# Side-chain changes in a minibinder against a DUF3710 protein

The target was a DUF3710 domain-containing protein from Actinomycetes. Its binding site consisted of an exposed β-strand, the residues around it and parts of a long C-terminal loop.

Target sequence: MALFRRRRAAEAASAAPQDAEETSRADQREDHDAAERLEDEDLIGPWDVEEMPELGERLDLGAVRLPKRQGLQVRMELDKKTRRVVGVNVAVDGSALQVQAFAAPRSAGLWSALRGELTTQISKQGGSVDERTGPFGTELLARLPVRLPDGRSGHRPARFLGADGPRWFLRGVLTGKAAVDAEAGATMEALFGDIVVVRGSDPRPPRDLLPLHLPGKRAVPSDGGTPQIELPPRGPEISEVR

Starting minibinder, 67 residues: SLRIIFHMPEYGDLDTVIDDNGNVYAEFYPAEGVSESESEEIFKDPEFLSFLYDILDFVRNNARQRQ

Modelled complex:
């Protein structure tokens, strides 16, 4: 049985506590529109690369293709030796999203087990976790323990999004405004849902981080359309860029 | 415009911007506690320069996609 991810906003809205009366009437009146338009409009990401093979308007980080957006600040943590991307954080207007992709088994997703483990870990640290249904399925609403600037203990809201795909699992951690505000949340949910995951064929143990990296060297045309790169005067110059 | 910040461990941050015309601008901010003379030595380090050029190639490739 194919696991249908949240395919329609109407299905998410009908999860509200309105009863059998609504179901019998709404089904007959809405049937002609839903039946004719169920195909591509019902699908929701994050996507597998076989669903979206073209890079389009995305940054290619290997296992993750990250959507480009106006006003988006992307912060990439790099490993000096391997030059791999070891962390990707995205920020918009006081909201942040941390993205990680993992190898998963062919026969089962990871999110259900990981939710339980995260809940236990957060509770042991003095936080709390609730589950709810979000656009990608079950998500965690967490209150993470933190130290406040005055040294007292406090809590910070966070949402954990999870999406199981073919041999992969994608996790998103929303913080800031997106953790509590519906409009900011919807913006970051749209960003998470526009991610494309490239599992690749390499064998990996379940729960391994999928490799993120900058594209390796390849034959790139050295034409006259090279972008300008400018160094500010306050640090050492990057030689020959101006 | 698209802003991408690359944290380069032990060196600092490379802050890049691709504007709407596809121009790339970059600023390097040395890591905390790095003196001005130490910053100058970073730009003589062949491993730093190789790392930097890989990052700049990535950014340039993304700027071309914007046309």
């Amino acid at each position: 049985m194919a696991l249908f991810r949240r395919r329609r906003a109407a299905e998410a809205a009908s999860a509200a506590p309105q009863d059998a009366e609504e179901t019998s009437r709404a089904d007959q009146r809405e049937d002609h529109d839903a039946a004719e338009r169920l195909e591509d409009e019902d699908l929701i990401g994050p996507w597998d690369v076989e669903e979206m093979p073209e890079l389009g308007e995305r940054l290619d980080l290997g296992a993750v293709r990250l959507p480009k957006r106006q006003g988006l600040q992307v912060r990439m943590e790099l490993d000096k030796k391997t030059r791999r991307v070891v962390g990707v954080n995205v920020a918009v207007d006081g909201s942040a999203l941390q993205v990680q992709a993992f190898a998963a088994p062919r026969s089962a997703g990871l999110w259900s087990a990981l939710r339980g483990e995260l809940t236990t870990q957060i509770s042991k640290q003095g936080g709390s976790v609730d589950e709810r249904t979000g656009p990608f399925g079950t998500e965690l609403l967490a209150r993470l323990p933190v130290r406040l600037p005055d040294g007292r203990s406090g809590h910070r809201p966070a949402r954990f999004l999870g999406a199981d795909g073919p041999r992969w699992f994608l996790r998103g951690v929303l913080t800031g405004k997106a953790a509590v505000d519906a409009e900011a949340g919807a913006t970051m949910e749209a960003l998470f849902g526009d991610i494309v995951v490239v599992r690749g064929s390499d064998p990996r143990p379940p729960r391994d981080l999928l490799p993120l990296h900058l594209p390796g060297k390849r034959a790139v045309p050295s034409d006259g359309g090279t972008p300008q790169i400018e160094l500010p005067p306050r640090g050492p110059e990057i030689s020959e860029v101006r | 415009s698209l802003r991408i910040i690359f944290h380069m461990p032990e060196y600092g941050d490379l802050d890049t911007v691709i504007d709407d015309n596809g121009n790339v601008y970059a600023e390097f901010y040395p890591a905390e506690g790095v003196s001005e003379s130490e910053s100058e030595e970073i730009f003589k380090d062949p491993e730093f320069l190789s790392f930097l050029y890989d990052i700049l190639d990535f950014v340039r490739n993304n700027a071309r996609q914007r046309q």

The binder's first strand paired with target strand Q73–L78 through backbone hydrogen bonds. Its second helix lay against a hydrophobic patch that included target L59, M76, L78 and L214. Nearby, binder D13, E10 and D54 formed salt bridges with target R75, K80 and R83, respectively.

All structures and effects on binding described here were computed, and none was tested by experiment. Each design was compared with the baseline, the best design up to that point. Changes always refer to binder residues.

## 1. E40M+L56V

E40, in the first helix, had no lasting contact with the target, while L56, in the second, rested against target I238. Predicted binding was unchanged, and the starting design remained the baseline.

M40 only grazed target R234, and V56 lay against target I229. Exchanging one hydrophobic partner for another probably made little net difference.

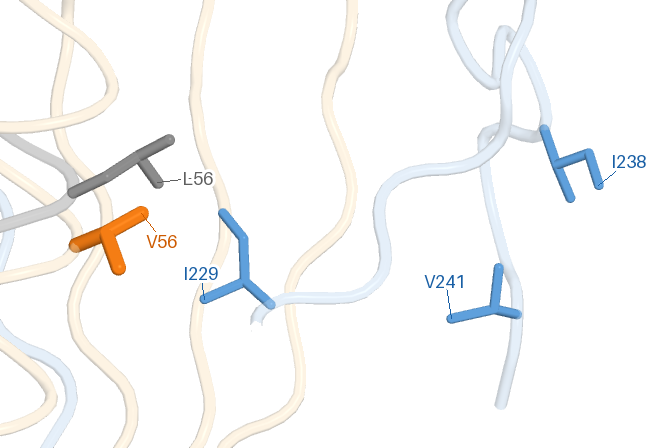
L56V with target I229, I238 and V241, showing the old side chain in gray, the new one in orange and target residues in blue. Here and below, any dashes link polar atoms that lie close in one sampled model; a bond that most other predictions lack is treated as absent in the text.

## 2. L2V+E47D

L2, in the first strand, leaned on target K68, and E47, in the second helix, brushed target R83. The design ranked worse and was set aside.

Both shorter side chains kept their partners, but the binder moved, losing the contact of F58 with target L59 and the hydrogen bond from Q65 to target K68. The repositioning may explain the loss, though neither change was tested alone.

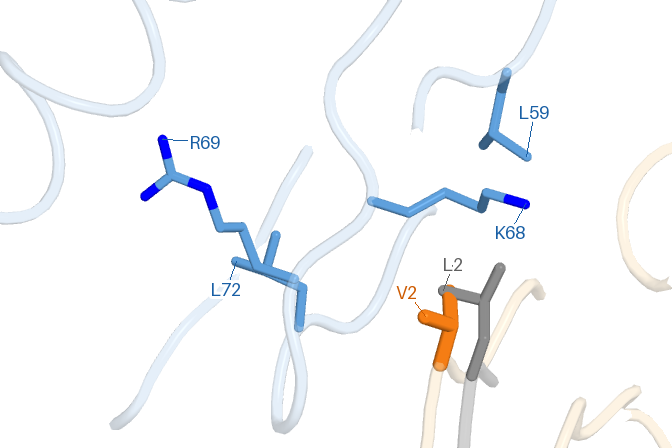
L2V beside target L59, K68, R69 and L72.

## 3. E10R+V24D

Loop residue E10 formed a salt bridge with target K80, and V24, in the third strand, contacted target I229. Computed binding went down, so the baseline stood.

Neither new residue held a contact, and the binder settled differently. Both changes were plausible liabilities: arginine replaced an acid that had complemented a lysine, and aspartate put a charge where a hydrophobic contact had been.

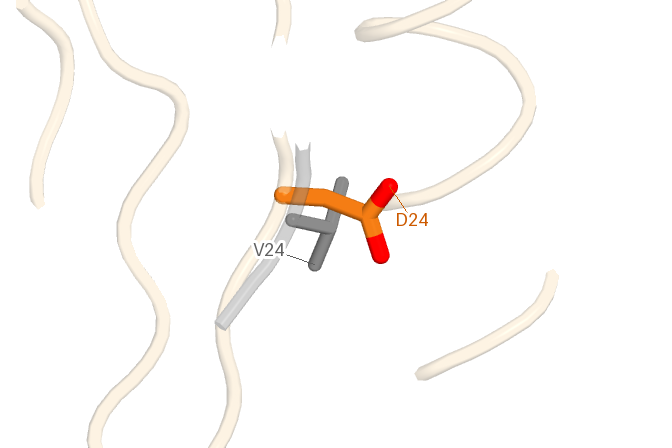
V24D, with the old binder overlaid on the new pose and no target residue near enough to draw.

## 4. E27F+R60S

E27, in the third strand, sat against target P232, and R60, in the second helix, against target I229. This design ranked about level with the baseline and was not kept.

F27 still met target P232, while S60 made only a glancing contact with target P227. Aromatic rings often stack well on proline, but any benefit may have been offset by removing the long arginine.

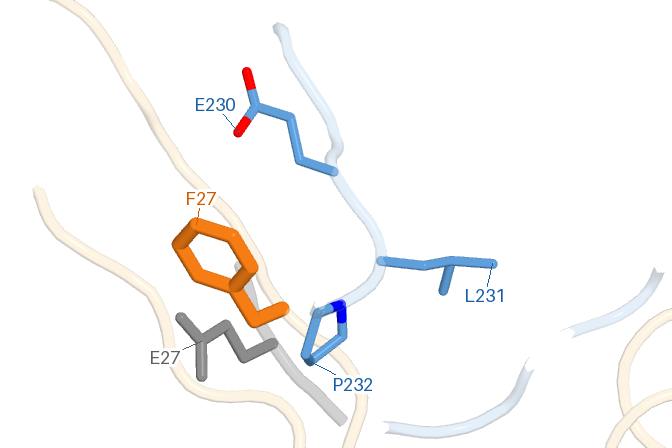
E27F alongside target E230, L231 and P232.

## 5. D13E+N62I

D13, in the second strand, paired with target R75, while N62, in the second helix, touched target L59. The modelled interface neither improved nor deteriorated, leaving the baseline in place.

E13 preserved the salt bridge and I62 stayed against target L59. With the same charge at position 13 and the same partner at 62, these interactions were probably close to equivalent.

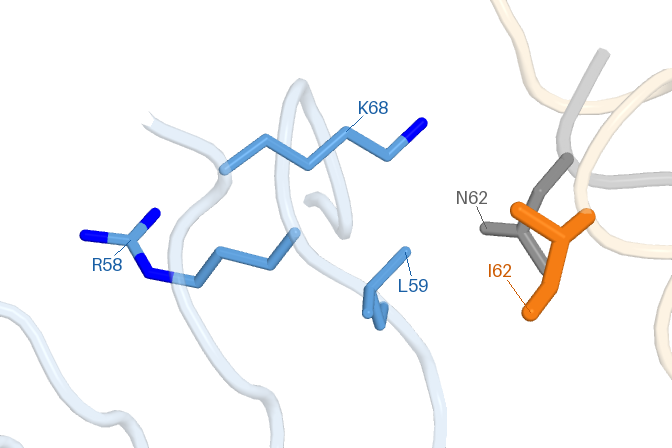
N62I near target R58, L59 and K68.

## 6. L2K+R66W

L2 lay against target K68, and R66, at the end of the second helix, skimmed target Q70. By the model, the result was less likely to bind, and both changes were dropped.

W66 reached target L59 and V74, but K2 only grazed target R69. The binder moved, and its first strand lost side-chain packing with target Q73 and M76. Lysine may have been unwelcome beside the basic target K68 and R69, or the bulky tryptophan may have displaced the strand.

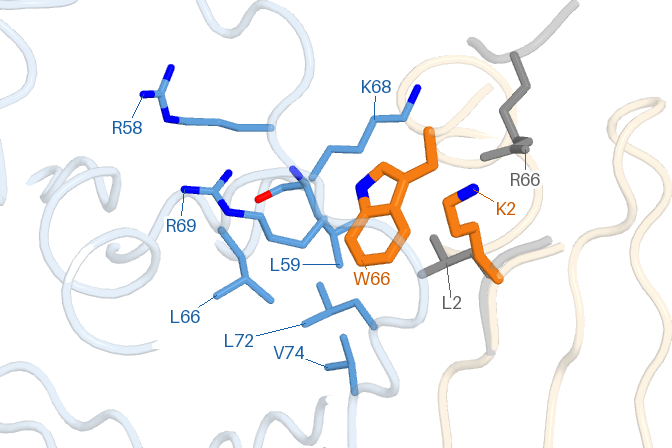
R66W and L2K with target L59, K68, R69 and V74, the old binder superimposed on the new pose.

## 7. I4Q+Y25F

I4, in the first strand, contacted target L59, V74 and M76. Y25, in the third strand, lightly touched target E230. Predicted binding was greatly improved, and this design became the baseline.

Q4 retained only the contact with target M76, and F25 brushed target E240. Elsewhere, binder E47 gained a hydrogen bond to target R83 involving the backbone. These contacts did not readily explain so large a gain. Glutamine may have suited a partly exposed strand position, or removing the tyrosine hydroxyl may have helped the binder's own packing.

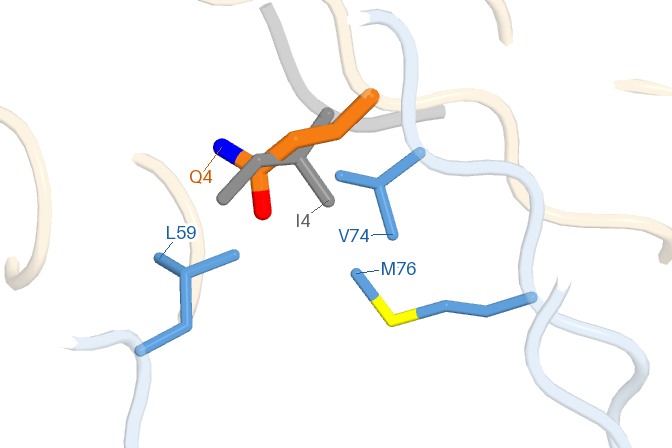
I4Q facing target L59, V74 and M76.

## 8. H7R+A26V

H7, in the first strand, made backbone hydrogen bonds with target M76 and L78 and lay against target E77. A26, in the third strand, just reached target I238. The design ranked far worse and was discarded.

R7 kept the histidine's contacts and V26 met target P232, while binder E47 lost its hydrogen bond to target R83. That seemed too little to account for the drop. Arginine may have been repelled by nearby target R75, or valine may have crowded the binder's fold.

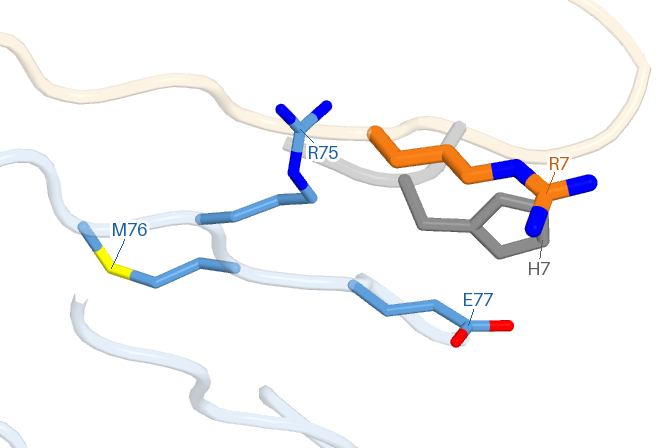
H7R next to target R75, M76 and E77.

## 9. F43R+F51L

In this baseline, F43 of the first helix only skimmed target G235, whereas F51 of the second helix rested on target L78 and R83. The modelled interface deteriorated, and neither change was carried forward.

L51 kept both partners and R43 grazed target I238, but the binder moved and lost hydrogen bonds to target G71 and R83. Leucine may have filled the space less fully than the ring, and a charge at position 43 may have disturbed hydrophobic packing.

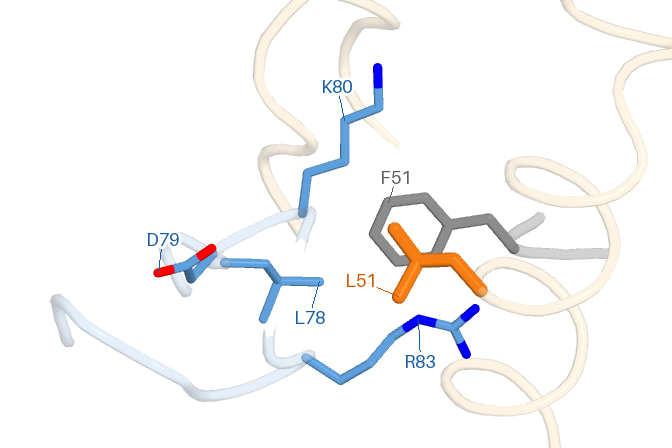
F51L with target L78, D79, K80 and R83.

## 10. F43K+N62L

F43 had a marginal contact with target G235, and N62 sat against target L59. Computed binding went down sharply, so the baseline was retained.

L62 still touched target L59, while K43 found no stable partner. The binder was repositioned, with S1 losing hydrogen bonds to target Q70 and G71. Since isoleucine had been tolerated at position 62, suspicion fell mainly on F43K. The phenylalanine may have supported the binder's fold, although no design isolated its role.

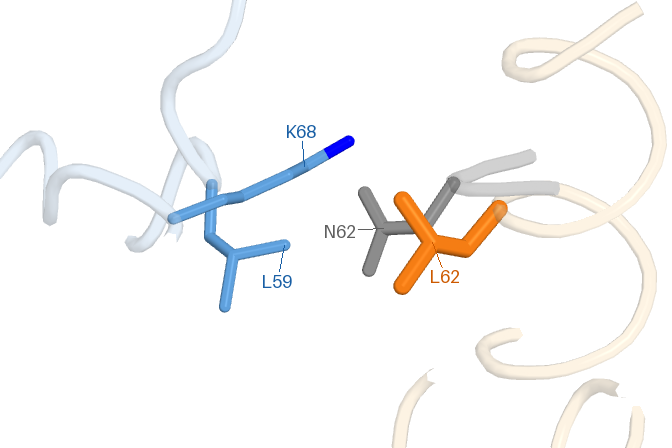
N62L beside target L59 and K68.

## 11. E10P+F25Y

E10 made the salt bridge with target K80, and F25, here returned to tyrosine, had brushed target E240. Predicted binding was reduced, and the changes were not kept.

P10 scarcely reached target K80, Y25 had no persistent contact, and binder P9 came away from target L78. Losing the acid was a likely cost, consistent with design 3. Proline could also have distorted the loop, and the restored hydroxyl may have contributed.

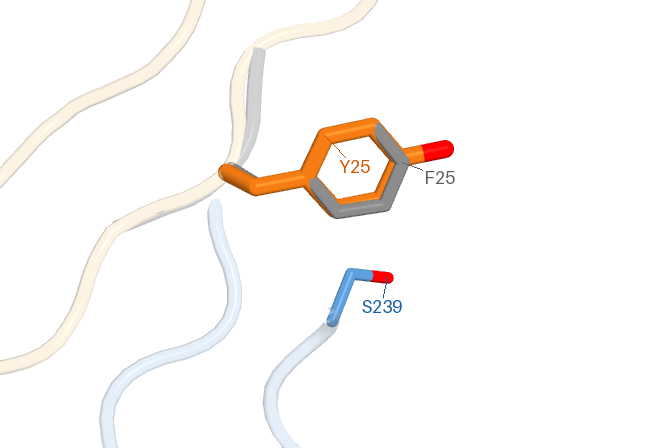
F25Y near target S239, with the old binder overlaid on the new pose.

## 12. D54E+R66L

D54, in the second helix, formed salt bridges with target R83 and K217, while R66 lightly touched target K68. The design was about as likely to bind as the baseline, by the model, and did not replace it.

E54 kept only the bridge to target R83, and L66 settled against target K68. The added packing may have balanced the lost bridge, or both may have mattered little.

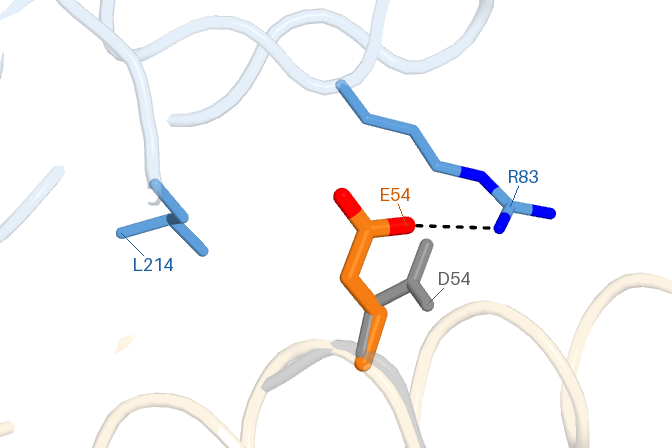
D54E with target R83 and L214, the old binder superimposed on the new pose.

## 13. A26V+V34E

A26 grazed target I238, and loop residue V34 had no regular partner on the target. This pair ranked worse, leaving the baseline as it was.

V26 made only faint contacts with target I238 and V241, and E34 held none, yet the binder changed position. An effect within the binder therefore seemed likely. Both designs containing A26V had lost ground, suggesting limited room for a branched side chain, though each carried a second change.

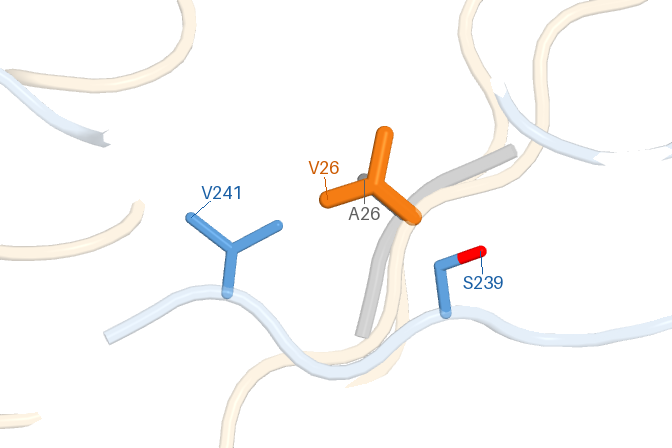
A26V near target S239 and V241, with the old binder placed on the new pose.

## 14. F58S+R66M

F58, in the second helix, lay against target L61, L214 and P215, and R66 skimmed target K68. The modelled interface improved, and both changes entered the baseline.

S58 formed a hydrogen bond to the backbone of target P215 and contacted target K217, while neighbouring binder D57 gained a salt bridge to that lysine. M66 remained only lightly in touch with target K68. The small polar serine may have let the helix engage this loop more closely, outweighing the lost hydrophobic contacts, but a contribution from methionine could not be excluded.

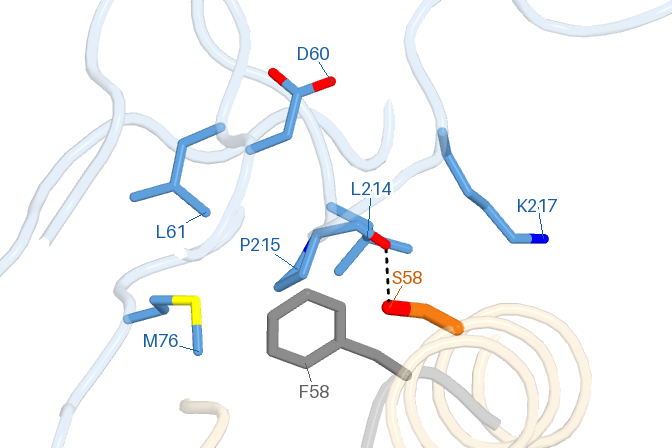
F58S among target L61, M76, L214, P215 and K217.

## 15. L14M+N62F

L14, in the second strand, brushed target I238, and N62 now only grazed target L59 and K68. Computed binding held steady, so the changes were not adopted.

M14 had no lasting contact, while F62 rested on target R58 and L59. The larger ring added contact without an evident benefit, suggesting that position 62 was peripheral.

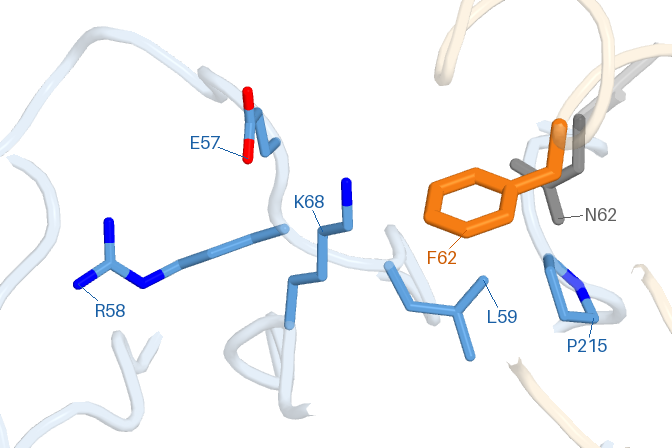
N62F with target R58, L59 and K68.

## What the predictions favored

The best design overall was design 14, which carried I4Q+Y25F+F58S+R66M and ranked far better than the start.

Final sequence: SLRQIFHMPEYGDLDTVIDDNGNVFAEFYPAEGVSESESEEIFKDPEFLSFLYDILDSVRNNARQMQ

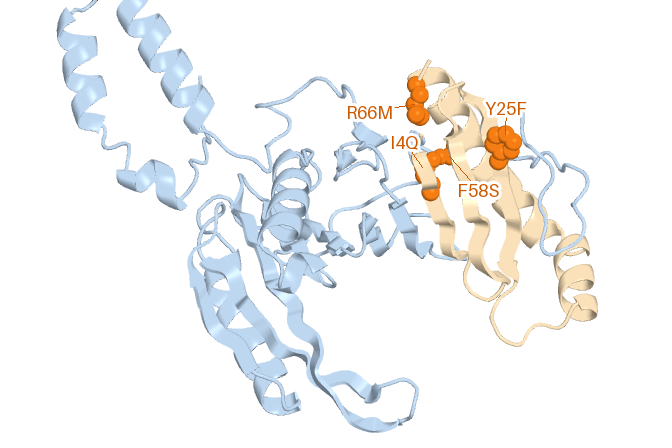
The final complex, with the target in pale blue, the binder in pale orange and side chains that differ from the start as orange spheres.

The predicted interface rested on strand pairing, with binder R3, I5 and H7 hydrogen-bonded through the backbone to target V74, M76 and L78. Hydrophobic binder F6, F51 and I55 together covered target M76, L78 and L214. Around them, acids met the target's basic residues: binder E10 paired with target K80, D13 with target R75, E47 and D54 with target R83, and D57 with target K217. Either acid appeared acceptable at positions 13 and 54.

The predictions favored glutamine at binder position 4 together with phenylalanine at 25, and a small hydrogen-bonding serine at 58 together with methionine at 66. They also favored keeping leucine at 2, histidine at 7, an acid at 10, alanine at 26 and phenylalanine at 43 and 51. Because changes came in pairs, these preferences remained inferences.

By the model, the changes to avoid were positive charges at binder positions 2, 7, 10 and 43, valine at 26, and possibly acids in place of the valines at 24 and 34. Extra hydrophobic bulk at position 62 brought no predicted advantage.